# Reading a minibinder interface with RsfS

The target is the ribosomal silencing factor RsfS from Spirochaetota.

Target sequence: MGGTVSIDIREAAFGCAGMLSEHNGSDTVVLDLRKLSTWTDFFIVTSATSSTHLRGLARHVEEYLGPLGLSPLRRPRIAEDEQWCLLDYGDFVVHIMAAEARAFYELEKLWFEAEVVPVGAQGKPADTQSTAATAATE

Starting binder: SRAERARRQIERAVARLRRAVAEGQFRFILPEMFEIDQVSYRSGVPLTAEQRAELREILEEARGMFRERVAATGDAPDREAVRQIEEFLRELQ

Structure prediction before any mutation:
Amino acid sequence: MGGTVSIDIREAAFGCAGMLSEHNGSDTVVLDLRKLSTWTDFFIVTSATSSTHLRGLARHVEEYLGPLGLSPLRRPRIAEDEQWCLLDYGDFVVHIMAAEARAFYELEKLWFEAEVVPVGAQGKPADTQSTAATAATE
Amino acid sequence: SRAERARRQIERAVARLRRAVAEGQFRFILPEMFEIDQVSYRSGVPLTAEQRAELREILEEARGMFRERVAATGDAPDREAVRQIEEFLRELQ
């Protein structure tokens, strides 16, 4: 039982982003805010296809980060028709958004100075291989 | 200092939020609201009583604006904005 290992926040954030990609969160990115903000280091942003998918992704985040000793700082509200779930882990924040809400709010453009790192499309090892499929064959 | 940077960041974000509401820039309202909340909470720099009162005023106006949009079109992003603003207003109490 390895009870003395410190949590690497960057590794946890990127691992969480990879996990989201594996569970079909689309266009998953990590925004590196360390040079822009003093309150958090990373945003993880992903798109869900439905409110049911969004709730499933939120559960996967908790299941992924909980064993690492990480819990949300505040209990998120989970509503049946939720379009934007914010999970605040302090050193990083997870934004799970319905695609419609993500397009409307353009959260990433508010932080246009941040380094944006796509995840899942970056050649992760065996369990995070995903390229956002865009098929415009008409 | 870190606390002083956080105070300035909160002040700038409140100003940006006020402008977004005044100019009808709906897409920035939630992101700025979340930034204010997160910076204050994470930095340990509490919102002042004046800032809390100001935020209540701004966000009550924003909620009304989004409620009008919900009544007109019912779009999902506008309904979500109302829910998130209402939650934040409760936390400002």

Nothing here is measured in a lab: every structure and every outcome is a computed prediction.

## The aromatic patch around target W84 and Y105

What happens when E80F puts an aromatic ring on the binder's helix 4?

Result: The mutant scores above the starting design and becomes the template, the best design so far and the base for further mutations. E80 hydrogen-bonds to the backbone of target Q83 but lies near the like charge of target E82. F80 gives up the bond and still packs against target Q83 and W84, so relief of that repulsion plausibly helps.

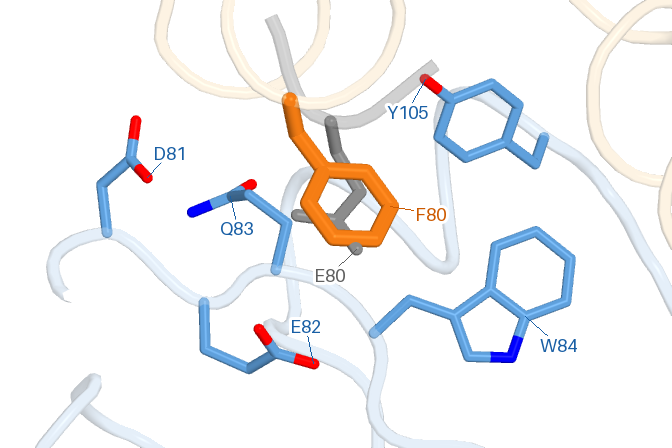
E80F beside target E82, Q83 and W84, with the old side chain gray, the new one orange and target residues blue. In every panel, a dashed line is a polar contact in that particular model; the discussion ignores those that don't recur across predictions.

On the binder's helix 2, how does R27V fare?

Result: It scores below the template. R27 rests against target Y105 and E106 and forms a salt bridge with the latter, whereas valine reaches only Y105. Losing all contact with E106 may matter, as may valine's branched shape, which suits helices poorly.

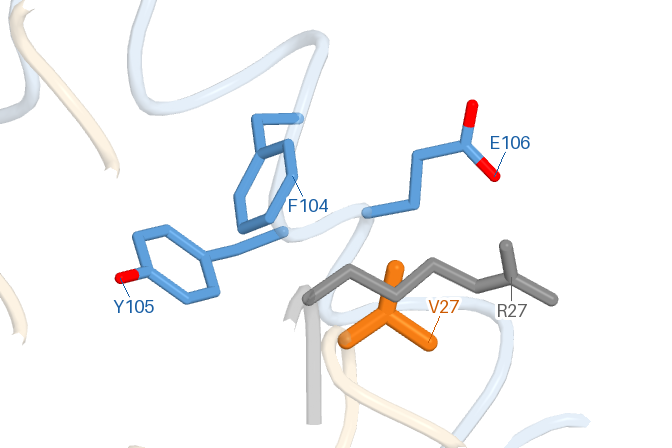
R27V with target Y105 and E106.

One turn along, what does P31K do?

Result: This mutant scores far below the template. P31 nestles among target W84, Y105, L107 and L110, while lysine touches only target L110 and W111. A compact, nonpolar ring probably suits this hydrophobic hollow better than a long, charged chain.

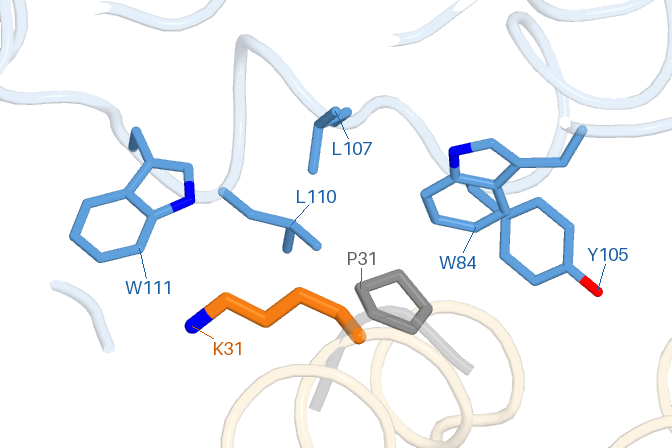
P31K among target W84, Y105, L107, L110 and W111.

Back on helix 4, what comes of A81Y?

Result: It lands far below the template. Alanine only grazes target Y105, and tyrosine lies against both F104 and Y105. However, binder P77 loses its backbone hydrogen bond to target Y105 and its contact with E100, and binder R69 leaves target F104. The added bulk appears to displace its neighbors.

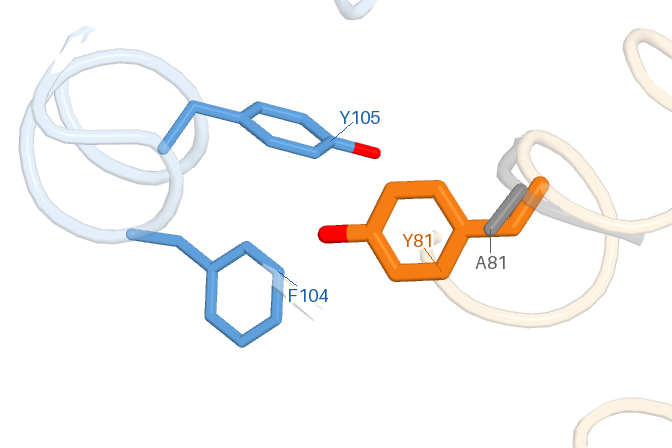
A81Y next to target F104 and Y105.

## The target's helical stretch from E100 to L110

What if E32L replaces an acid on helix 2 with a hydrophobic side chain?

Result: The mutant scores far above the template and takes its place. E32 hardly reaches target L110, whereas leucine packs against it. Either the new contact or the removal of a charge beside a nonpolar surface could be responsible.

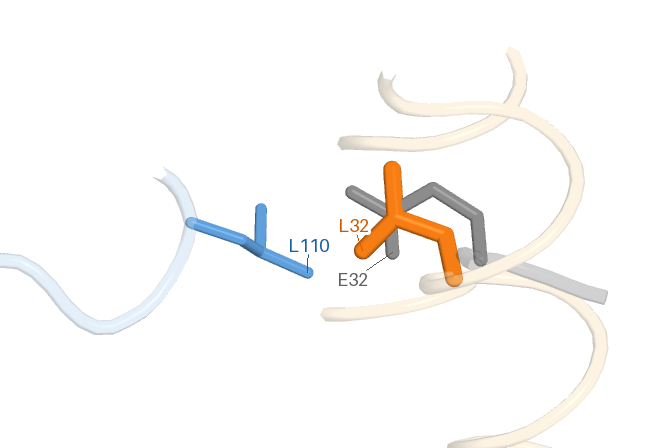
E32L facing target L110.

How does helix 4 respond to P77Q?

Result: The design falls far below the template. P77 sits against target E100 and F104, and its backbone hydrogen-bonds to target Y105. Glutamine bonds to target Q83 instead and touches A101 and F104, while binder F66 and R69 both lose F104. Proline's rigidity may hold this whole corner in position.

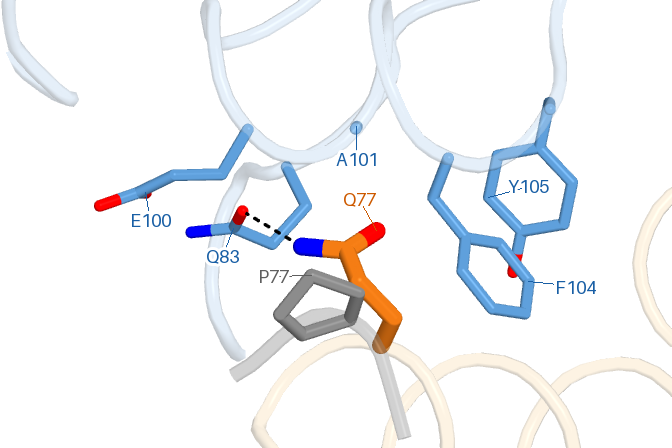
P77Q with target Q83, E100, A101, F104 and Y105.

Where does L32S, a small polar replacement for the new leucine, leave the design?

Result: It scores about level with the template, which keeps L32. Serine makes no lasting contact with the target, so packing on target L110 seems dispensable. The gain from E32L therefore probably comes mostly from removing the glutamate.

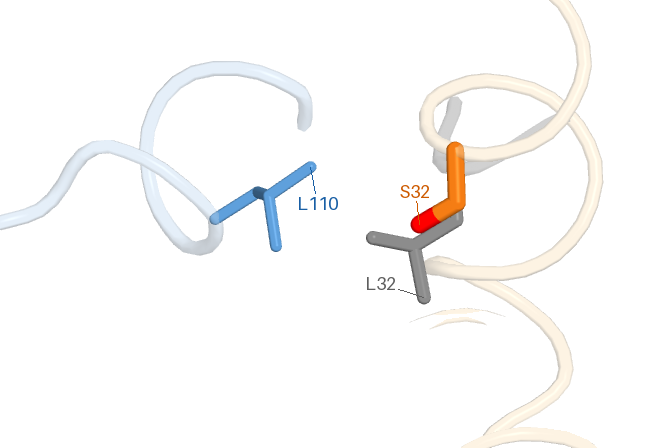
L32S facing target L110.

## Along the binder's helix 2

What does R42K, one positive side chain for another, change?

Result: The score is about the same, and R42 stays. Lysine keeps the contacts with target L73 and G90, loses the salt bridge to target D91, and hydrogen-bonds to the target backbone at W39 and G90. The bridge does not appear essential.

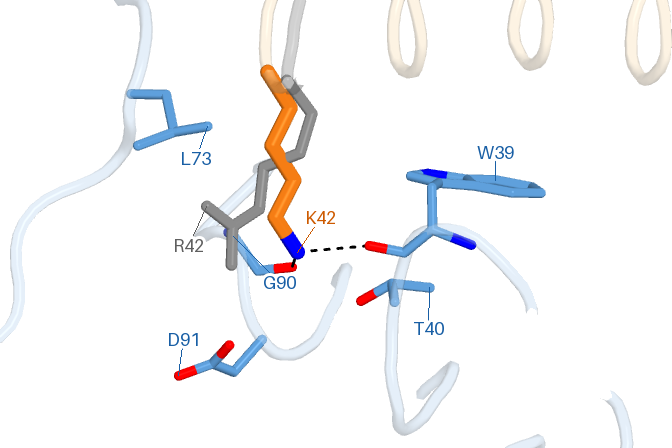
R42K near target W39, L73, G90 and D91.

What follows when F34Q trades a ring for an amide?

Result: This mutant also scores on a par with the template and is not kept. Both side chains lie against W84 and L86 on a target strand. Glutamine's methylene groups may cover enough of that surface to stand in for the ring.

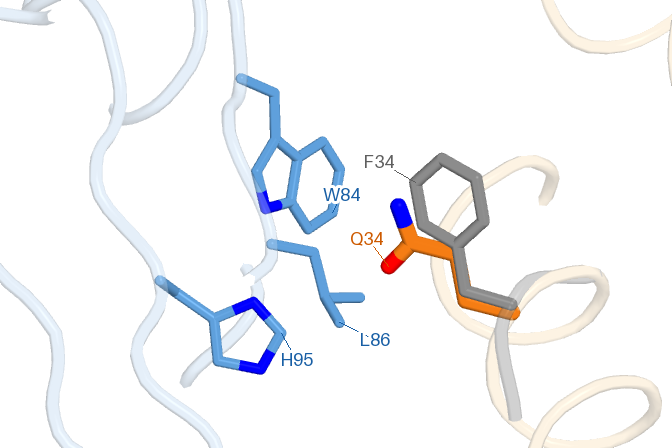
F34Q against target W84 and L86.

And R27P, near the start of the helix?

Result: It scores above the template and is carried forward. Proline gives up the salt bridge to target E106 but, unlike valine, stays in contact with both Y105 and E106. Binder P77 also gains packing against target Y105. Proline often fits a helix's first turn, and it may steady the backbone here.

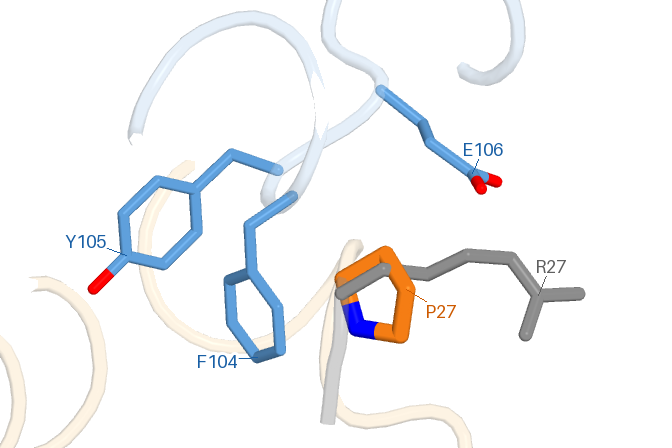
R27P with target Y105 and E106.

What happens when R42V removes that position's charge altogether?

Result: The mutant roughly ties with the template, which is unchanged. Arginine's hydrogen bonds to the target backbone at W39 and G90, its packing on L73 and G90, and its bridge to D91 all give way to a contact with target W39. Together with R42K, this suggests that a well-connected residue can still be replaceable.

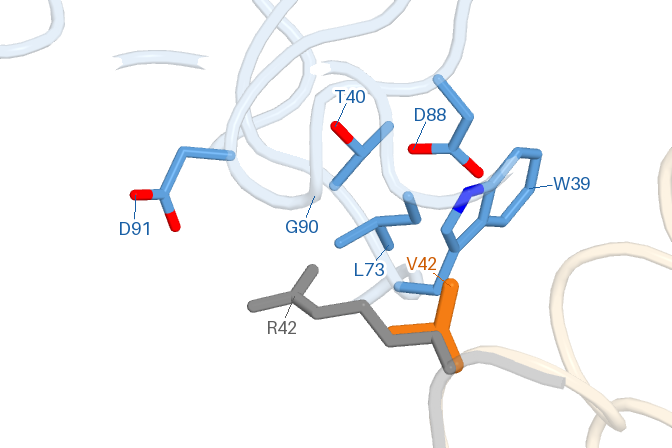
R42V near target W39, L73, G90 and D91.

## Beside the target's W39 loop

What does proline do in Q38P?

Result: It drops the design far below the template. Q38 touches target W39 and L86, and proline keeps only W39. Contacts shift toward both ends of helix 2, with binder P27 leaving target Y105 and binder R42 switching from target D91 to D88. This deep in a helix, proline cannot donate the usual backbone hydrogen bond and likely distorts it.

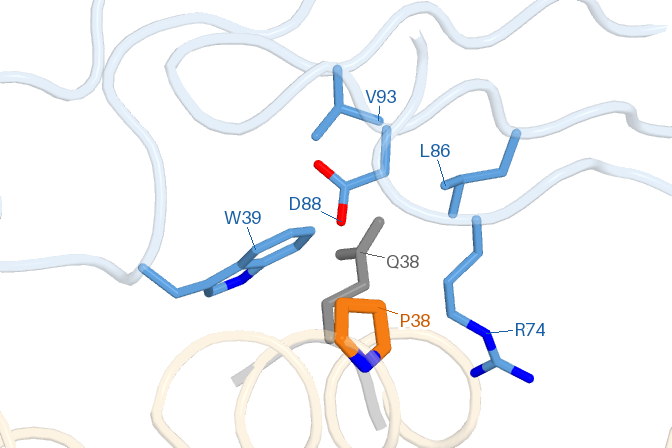
Q38P with target W39, L86 and D88.

How does the shorter, neutral side chain of E35N compare?

Result: It scores below the template. E35, on helix 2, lies against two target tryptophans, W39 and W111, while asparagine merely brushes W111. Binder Q38 also loses target L86. Reach seems to matter, although this mutation changes length and charge together.

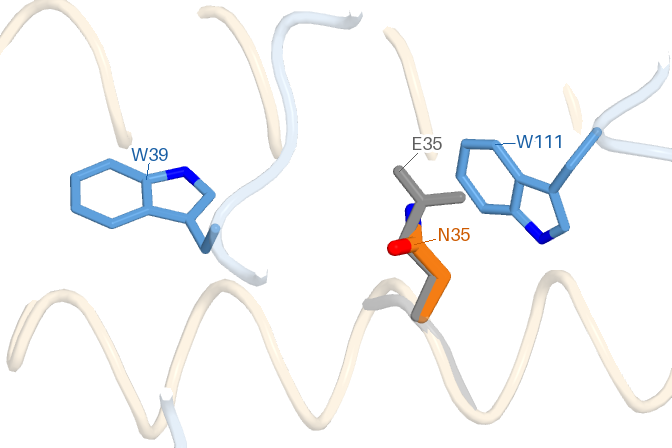
E35N beside target W39 and W111.

## The flanks at target F104 and T38

What about an acid on helix 4, with P77D?

Result: The score is far below the template's. Proline contacts target E100, F104 and Y105, but the mutant cannot be placed reliably on the target, so there are no new contacts to compare. Since glutamine also fares badly, losing proline itself is a likely cause.

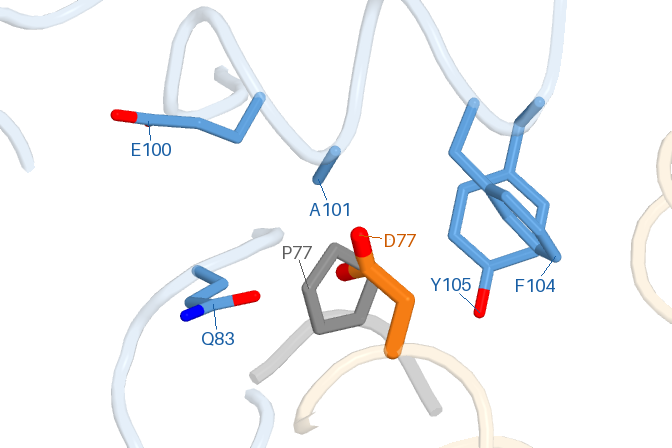
P77D with target E100, F104 and Y105.

On helix 3, what is the effect of F66L?

Result: The mutant comes in far below the template. F66 packs against target F104, but leucine holds no stable target contact, and binder R69 loses F104 too. Hydrophobic character alone seems insufficient without the ring's reach and shape.

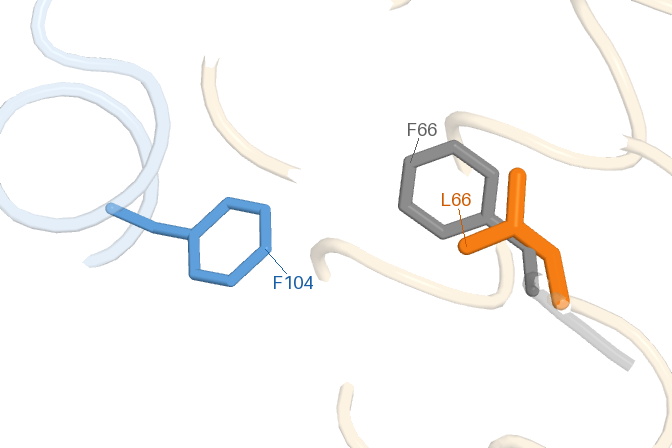
F66L near target F104.

And on helix 1, where Q9N trims one methylene?

Result: It scores much like the template, so Q9 remains. Glutamine hydrogen-bonds to target T38 and rests on W39, while asparagine only skims that loop. New hydrogen bonds from binder E35 to target W39 and from binder Q38 to target D88 may compensate.

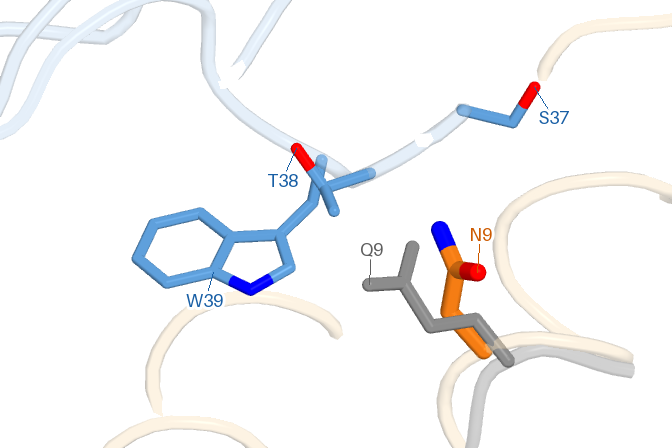
Q9N beside target S37, T38 and W39.

Where does F66V, with a still smaller side chain than leucine, place the design?

Result: It scores below the template. Valine also loses phenylalanine's contact with target F104, again pointing to the value of the ring. The drop is milder than with leucine, perhaps because binder R69 keeps its own hold on F104.

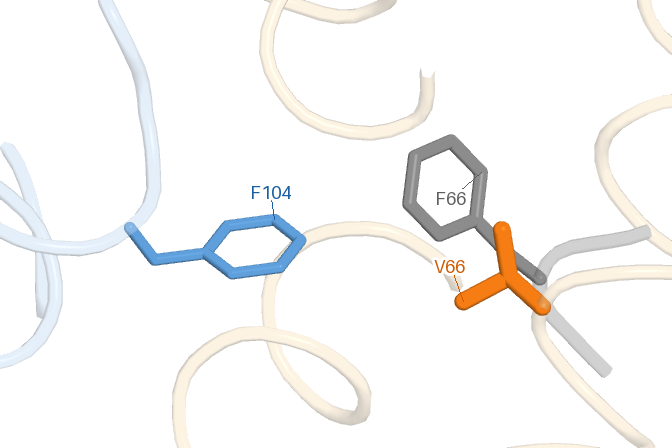
F66V near target F104.

## Helix 2 at target L73 and the hydrophobic hollow

What does exchanging one aromatic for another in Y41W bring?

Result: The mutant sits below the template. Both rings lie against target L73 and R74, but only tyrosine hydrogen-bonds to the L73 backbone. Binder E35 also loses target W39, and binder A76 loses target Q83. The missing hydroxyl, the larger ring or both may be responsible.

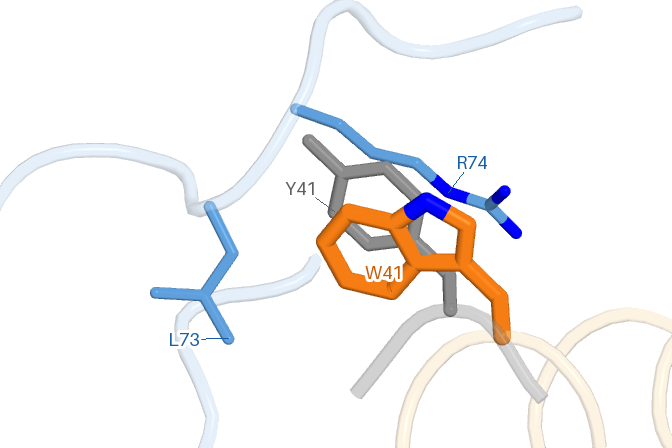
Y41W against target L73 and R74.

How does the hollow around binder P31 take P31Y?

Result: This one scores below the template. Tyrosine keeps proline's contacts with target W84, L107 and L110, adds target W39, F43 and W111, and hydrogen-bonds to W39. Meanwhile binder L32 loses target L110 and binder E35 loses target W111. As with lysine, a larger side chain seems to fit less well than proline, however much it touches.

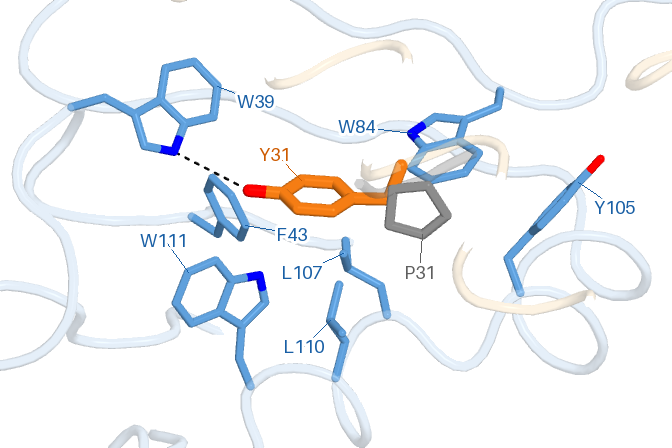
P31Y among target W39, F43, W84, L107, L110 and W111.

## The whole interface

The best design carries E80F, E32L and R27P. It scores far above the start, and its interface is predicted with confidence.

Final binder: SRAERARRQIERAVARLRRAVAEGQFPFILPLMFEIDQVSYRSGVPLTAEQRAELREILEEARGMFRERVAATGDAPDRFAVRQIEEFLRELQ

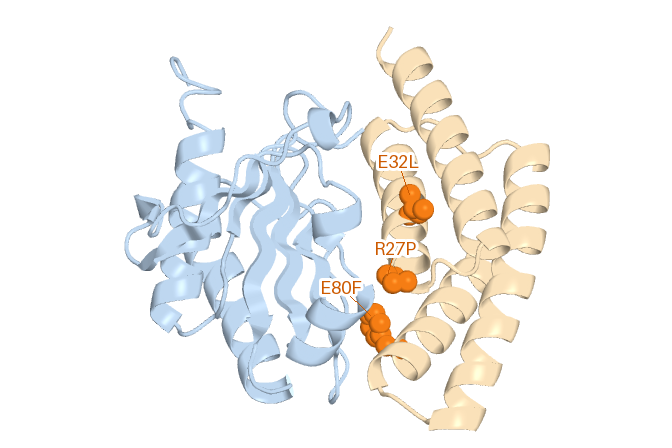
The final complex, with the target pale blue, the binder pale orange and the side chains that differ from the start as orange spheres.

So what does RsfS want from a binder? The predictions favor a close fit to its aromatic and hydrophobic surface. On the binder's helix 2, that means compact P31 among target W84, L107 and L110, a side chain with the reach of E35 at target W39 and W111, and Y41 bonding to the backbone of target L73. Around target F104 and Y105, they favor the binder's aromatic F66, rigid P77 and small A81, with proline also preferred at binder position 27.

They also favor uncharged residues over glutamate at binder positions 32 and 80: leucine or serine at the first, phenylalanine at the second. Binder positions 9, 34 and 42 tolerate the replacements tried. The predictions argue against proline within the helix at binder position 38, against giving up the rings at 66 and 77, and against bulk at 31 or 81, where added contacts come with the loss of existing ones.